Researcher: The target is a DUF86 domain-containing protein from Actinomycetota.

Target sequence: MVDAVRLARLLQRLGEQLSILLARADEDRQTLREDEARLSGTKYRFVTAIEAVLDVAHHLLASELWGPAEDSGHAVRLLGQHDVIEPALADRLARATGFRNVLVHGYADVDDEIVLDSLDDLHELQQFIDQVRRWAAAQDES

Starting minibinder: PDVEEIGERLKRALEERDLEEAERILREARGVVGELSVEEAERLFDLVHEAIDSAIEELFEEGLDAGEVLRLMSEFFERVSRYEVENA

Backbone model:
């Protein structure tokens, strides 16, 4: 049985990062493109949001004994395989772990337009939160 | 290890814009995770997050290079997540 208090805290942290990203997405895109500090902050928030997704995935894999995962993308896809989240969502978020790796390890080579374009896909993070919460609620009723 | 002290030191280092000290503190935090209870590790995770979140936008505004902080943050996240899996 998953630790509901820890899961709720992890999802709350993801929601906090998502709220910041949503505010960034509402800003004028050209103004954001020209503001290096805001763009750097946006990159940081993507890193922390995707890491929060991974923290949730690892918590669930350990709690349900579905691991081990071979890498971060695999951890997310296992959630799709076990119907915690829709498989299509799992595939999209697994690719996001690759985006996070580029931001962390290849920072100088990041295409800023890809970062800005990613602000159009924030609904995927909200879907993850909603689906994990729904799954967790269903486990408590069983 | 005193997780509250580590968090306060990190907060202070970031307030002083001493990124070298912040990096040293993050490496220390990562290194001591194995000595902590799960609850202490969770608390340390939260303290580190709060310290960085409260400072990070101003650090970028002042032109400080946060690339190494991002890398060390990521390593710290991974270390704590692995520890919780191993000790859950």
């Amino acid at each position: 049985m998953v630790d509901a208090v820890r899961l709720a805290r992890l999802l709350q942290r993801l929601g906090e990062q998502l709220s910041i990203l949503l505010a960034r997405a509402d800003e004028d895109r050209q103004t954001l493109r020209e503001d290096e500090a805001r763009l750097s902050g946006t990159k940081y928030r993507f890193v922390t949001a995707i890491e929060a997704v991974l923290d949730v995935a690892h918590h669930l894999l350990a709690s349900e004994l579905w691991g081990p995962a071979e890498d971060s993308g695999h951890a997310v896809r296992l959630l799709g395989q076990h119907d915690v989240i829709e498989p299509a969502l799992a595939d999209r978020l697994a690719r996001a772990t690759g985006f996070r790796n580029v931001l962390v390890h290849g920072y100088a080579d990041v295409d800023d337009e890809i970062v800005l374009d990613s602000l159009d896909d924030l609904h995927e993070l909200q879907q993850f939160i909603d689906q994990v919460r729904r799954w967790a609620a269903a486990q408590d009723e069983s | 290890p005193d997780v509250e002290e580590i968090g306060e030191r990190l907060k202070r280092a970031l307030e002083e814009r001493d990124l070298e000290e912040a990096e040293r503190i993050l490496r220390e935090a990562r290194g001591v995770v194995g000595e902590l209870s799960v609850e202490e590790a969770e608390r340390l995770f939260d303290l580190v997050h709060e310290a960085i979140d409260s400072a990070i936008e101003e650090l970028f505004e002042e032109g400080l290079d946060a690339g190494e902080v991002l890398r060390l943050m990521s390593e710290f996240f991974e270390r704590v997540s692995r520890y919780e899996v191993e000790n859950a």

Modeller: All structures and binding outcomes here are computed predictions rather than measurements.

Researcher: What happens with L70I and V85S together, in the binder's fourth helix?

Modeller: L70 rests against target Y44 and Y107, and V85 against target H58. Predicted affinity is much lower. I70 keeps both tyrosines and S85 hydrogen-bonds to H58, but the binder shifts, losing salt bridges to target R13 and R24. Neither mutation can be blamed alone.

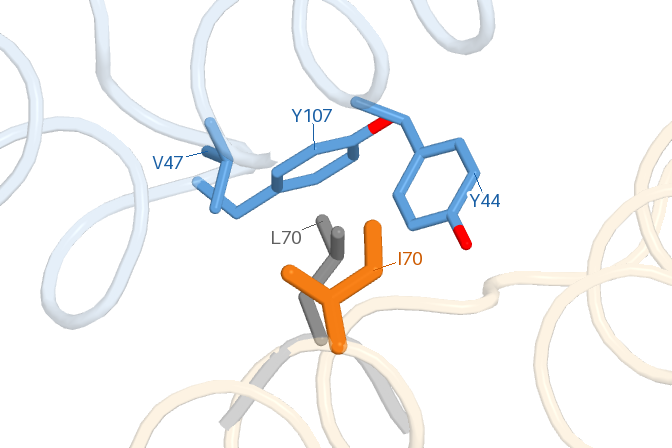
L70I beside target Y44, V47 and Y107, with the old side chain gray, the new one orange and target residues blue. Only one of the repeated predictions is pictured each time, with dashes for its possible hydrogen bonds; the text goes by what most predictions agree on, which may be fewer bonds.

Researcher: And D53A, in the third helix?

Modeller: D53 hydrogen-bonds to target Y44 and forms a salt bridge with target R45. The mutant comes out behind the starting design in the prediction. Alanine only grazes those residues, and the missing carboxylate probably explains the drop.

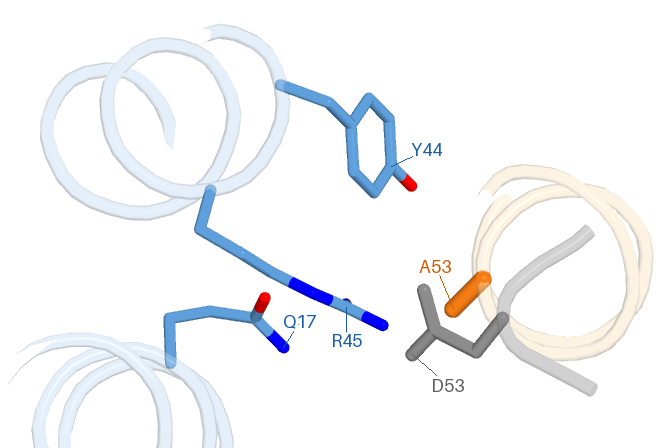
D53A with target Q17, Y44 and R45.

Researcher: What about E57G with L70M?

Modeller: E57, in the third helix, pairs with target R24 and R45, while L70 touches the two tyrosines. The combination is predicted to be damaging. Glycine makes no lasting contact, and methionine meets target Y44 and V47. The lost salt bridges may matter, but the two effects cannot be separated.

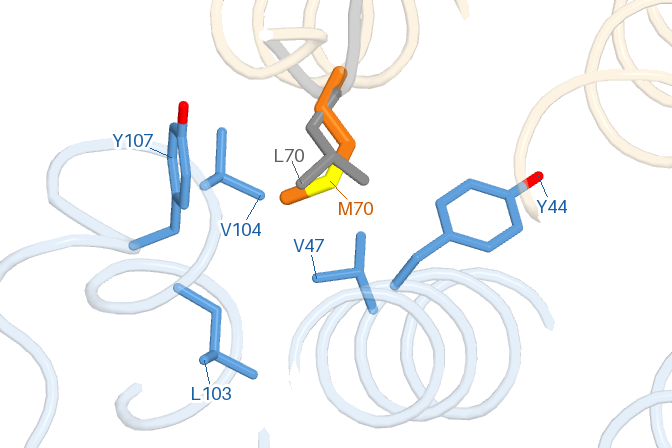
L70M among target Y44, V47, V104 and Y107.

Researcher: How does D53Y fare?

Modeller: It replaces the aspartate linking target Y44 and R45, and predicted affinity is far lower. Tyrosine lies against target Q17 and T48, bonding to the T48 backbone, and the binder moves. As with alanine, losing the charge probably hurts, and the bulky ring may add to the cost.

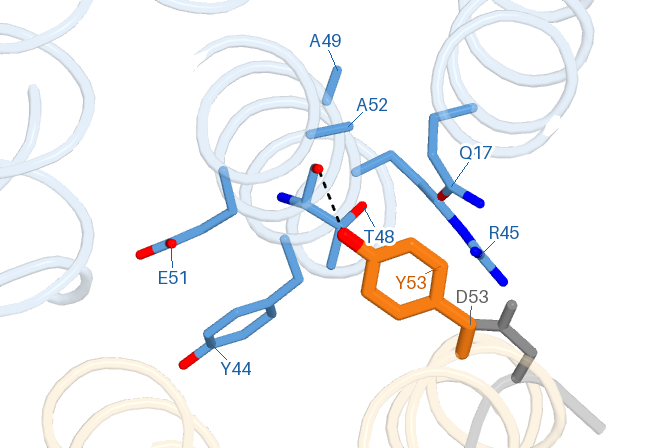
D53Y near target Q17, Y44, R45 and T48.

Researcher: What does S81R do in the fourth helix?

Modeller: S81 scarcely reaches target D55 and H58. This mutant comes out far ahead in the prediction and replaces the start as the working design. Arginine forms salt bridges with target E51 and D55, bonds to the E51 backbone, and lies along L54, D55 and H58. Its reach and charge seem to suit this acidic patch, despite the target's positive R100 nearby.

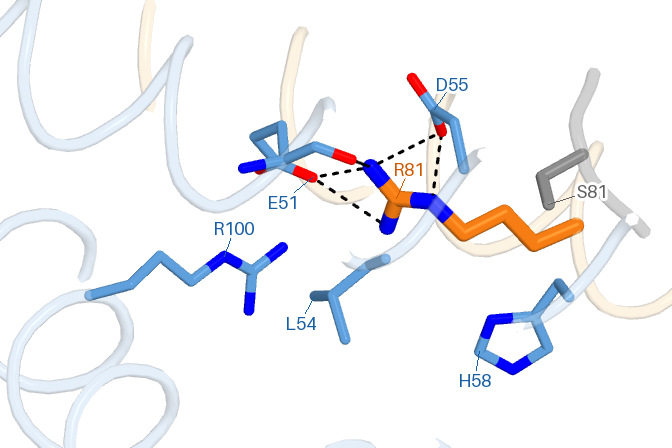
S81R with target E51, L54, D55, H58 and R100.

Researcher: And F60Q, in the third helix?

Modeller: F60 covers target A37, S40, G41 and Y44. The mutation is predicted to be severely damaging. Glutamine only brushes them, and salt bridges to target R13 and R24 disappear. The small residues there likely leave a shallow surface that a flat, nonpolar ring covers well.

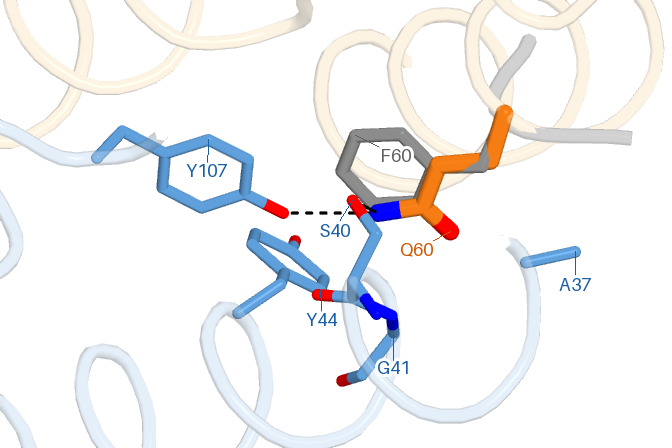
F60Q facing target A37, S40, G41 and Y44.

Researcher: What about I56H, one turn earlier?

Modeller: I56 leans on target Y44. Predicted affinity is lower with histidine, which instead touches and hydrogen-bonds to target R45. Binder D53 loses its salt bridge to that arginine, so the new bond seems a poor exchange for the ion pair and tyrosine contact.

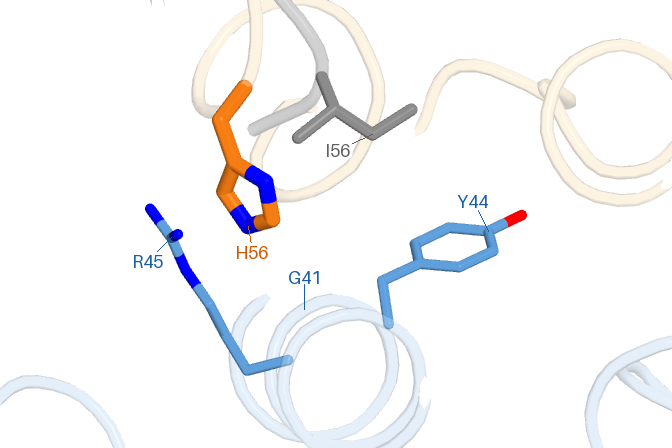
I56H beside target G41, Y44 and R45.

Researcher: And I56M?

Modeller: The same contact with target Y44 is at stake. The mutation is predicted to be tolerated, without a gain, so the working design keeps isoleucine. Methionine still touches Y44, suggesting that either hydrophobic side chain can serve.

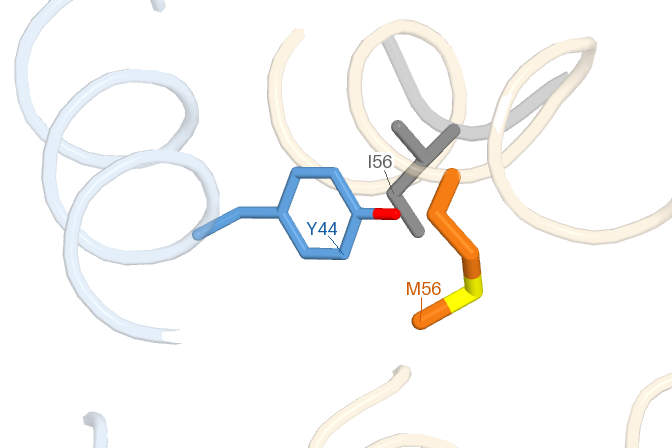
I56M next to target Y44.

Researcher: What follows from L70R?

Modeller: Leucine sits against target Y44 and Y107. The mutant falls far behind in the prediction. Arginine retains both, adds target V104 and bonds to the L103 backbone, but binder R81 loses its salt bridge to target E51, and binder F77 also leaves E51. A long, charged residue in this hydrophobic patch may unsettle its neighbours.

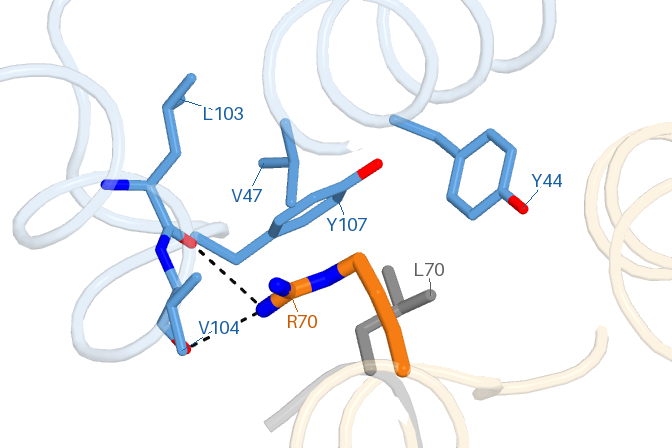
L70R among target Y44, L103, V104 and Y107.

Researcher: How does F60M compare?

Modeller: The phenylalanine spans target A37, S40, G41 and Y44. With methionine, predicted affinity is much lower. Only S40 and G41 stay in contact, and binder D46 loses salt bridges to target R6 and R13. Hydrophobicity alone apparently cannot replace the ring.

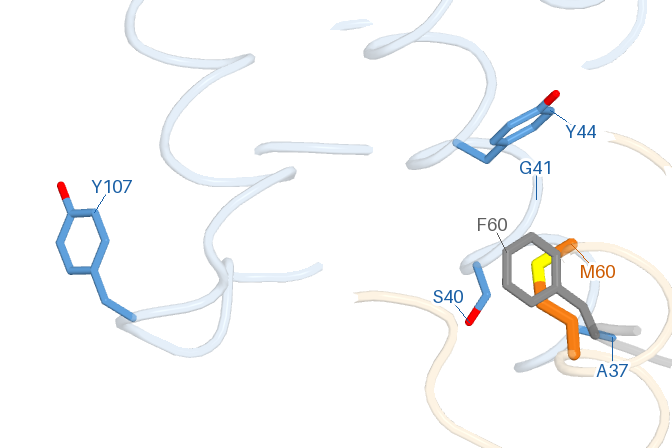
F60M with target A37, S40, G41 and Y44.

Researcher: And F60T?

Modeller: It takes the ring off that same patch and is predicted to be damaging, though less so than glutamine or methionine. Threonine touches target A37 and S40 but misses G41 and Y44, again suggesting incomplete coverage. The contacts do not explain the milder penalty.

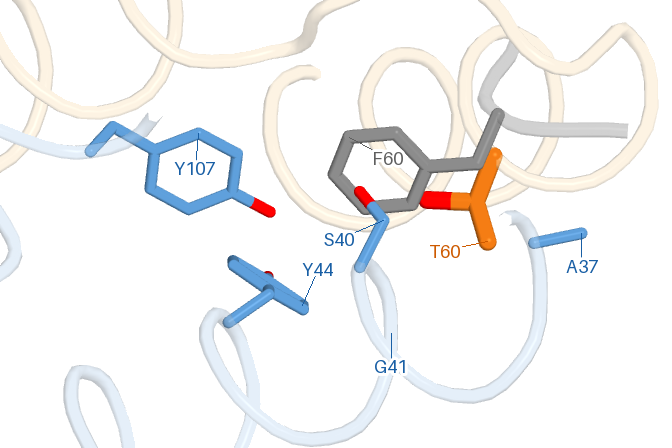
F60T near target A37, S40, G41 and Y44.

Researcher: What if F60H and R81M come together?

Modeller: F60 covers the patch around target G41, and R81 pairs with target E51 and D55. The prediction puts this mutant far behind. No reliable binding arrangement emerges, so its contacts are unknown. Changing both anchors plausibly causes the loss, in uncertain shares.

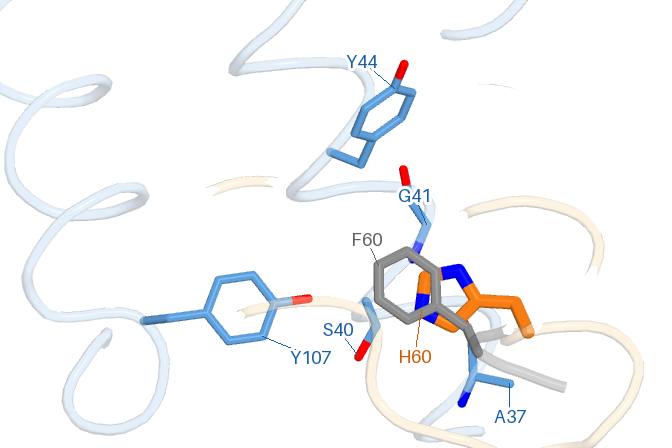
F60H laid onto the earlier design's pose, with target A37, S40, G41 and Y44.

Researcher: What about E42N, early in the third helix?

Modeller: E42 touches target R6 and forms a salt bridge with it. Predicted affinity is essentially unchanged, and glutamate stays. Asparagine still lies against R6, so that ion pair appears to contribute little.

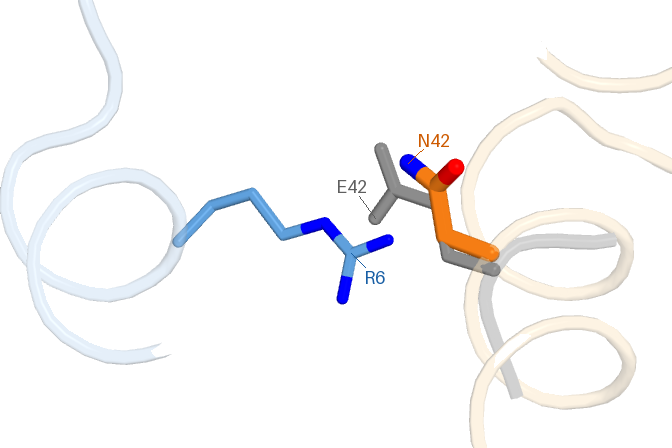
E42N beside target R6.

Researcher: And L70S?

Modeller: Leucine's partners are again target Y44 and Y107. The mutant trails the working design in the prediction. Serine hardly reaches them or target V47, and is probably too small and polar for this surface.

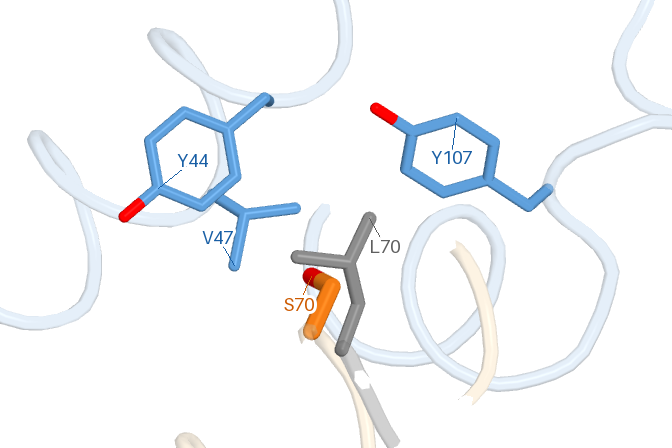
L70S with target Y44, V47 and Y107.

Researcher: How does F45H, in the third helix, turn out?

Modeller: In the working design, F45 rests against target D55. The mutation is predicted to be advantageous and is carried forward. Histidine keeps that contact and hydrogen-bonds to both D55 and target R6. A polar ring likely suits these charged neighbours better.

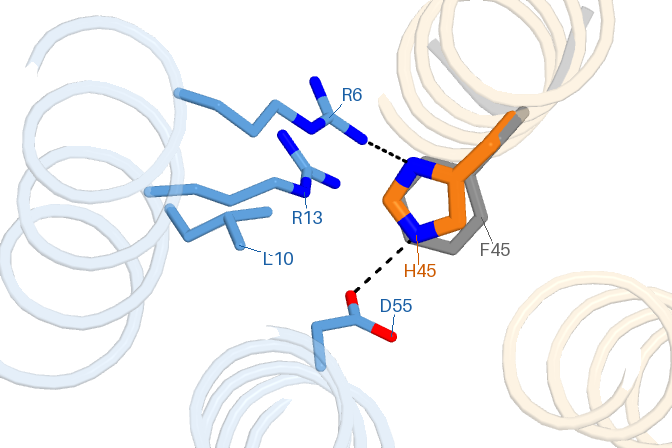
F45H among target R6, L10, R13 and D55.

Researcher: With H45 in place, what does I56M do?

Modeller: I56 still contacts target Y44. The two designs come out about level in the prediction, so isoleucine remains. Methionine again preserves the tyrosine contact, which seems to be this position's main job.

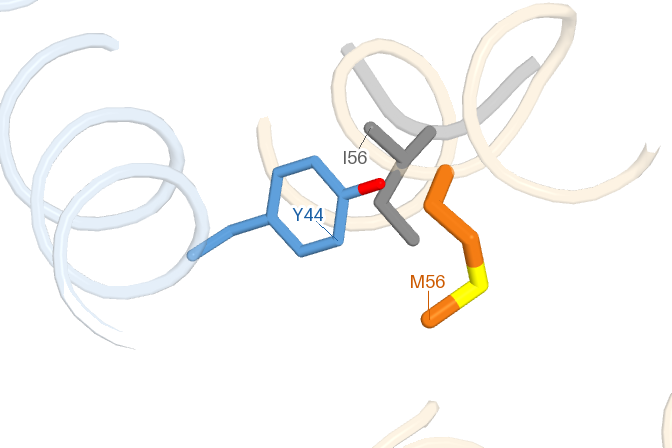
I56M alongside target Y44.

Researcher: And H49Y together with R71K?

Modeller: H49, in the third helix, touches target R13, while R71, in the fourth, touches target V104 and H105. Predicted affinity is higher, and both mutations join the working design. Tyrosine stays against R13 and adds a hydrogen bond to target Q17, while lysine keeps only V104. Binder H45 loses its bond to target R6. The Q17 bond may help, but neither mutation can take sole credit.

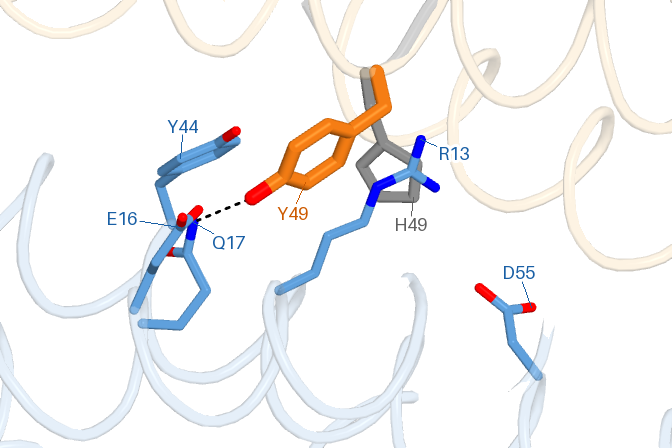
H49Y with target R13, E16, Q17, Y44 and D55.

Researcher: Which design is best overall?

Modeller: The one carrying F45H, H49Y, R71K and S81R, which has far higher predicted affinity than the start and a confidently modelled interface.

Final sequence: PDVEEIGERLKRALEERDLEEAERILREARGVVGELSVEEAERLHDLVYEAIDSAIEELFEEGLDAGEVLKLMSEFFERVRRYEVENA

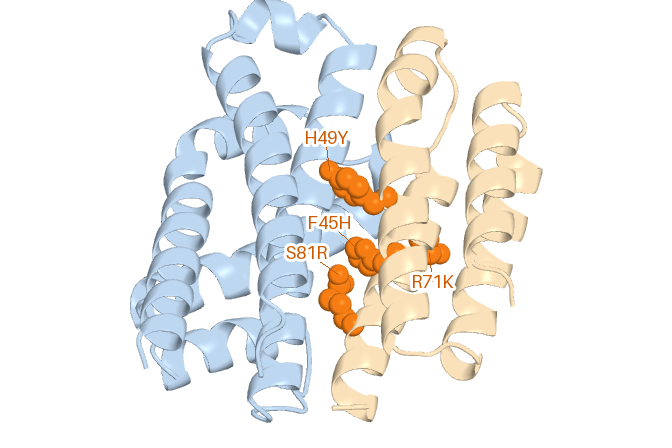
The whole final complex, with the target pale blue, the binder pale orange and side chains that differ from the start as orange spheres.

Researcher: So what does this target want from a binder?

Modeller: The predictions favor two helices that combine hydrophobic cover around target Y44 with matched charges. For the cover, they prefer phenylalanine at binder position 60, leucine at 70, and isoleucine or methionine at 56. The target's acidic E51 and D55 are well served by arginine at 81, the largest predicted gain, with histidine at 45 also bonding to D55. Aspartate at 53 suits target Y44 and R45. Glutamate at 57, facing target R24 and R45, and tyrosine at 49 with lysine at 71 are also favored, though only on evidence from paired mutations. The charge at 42 looks dispensable.

The predictions argue against giving up the ring at 60, placing serine or arginine at 70, putting histidine at 56, or swapping the acid at 53 for alanine or tyrosine. They also caution against gaining a hydrogen bond at the expense of the salt bridges made by binder D53 or R81.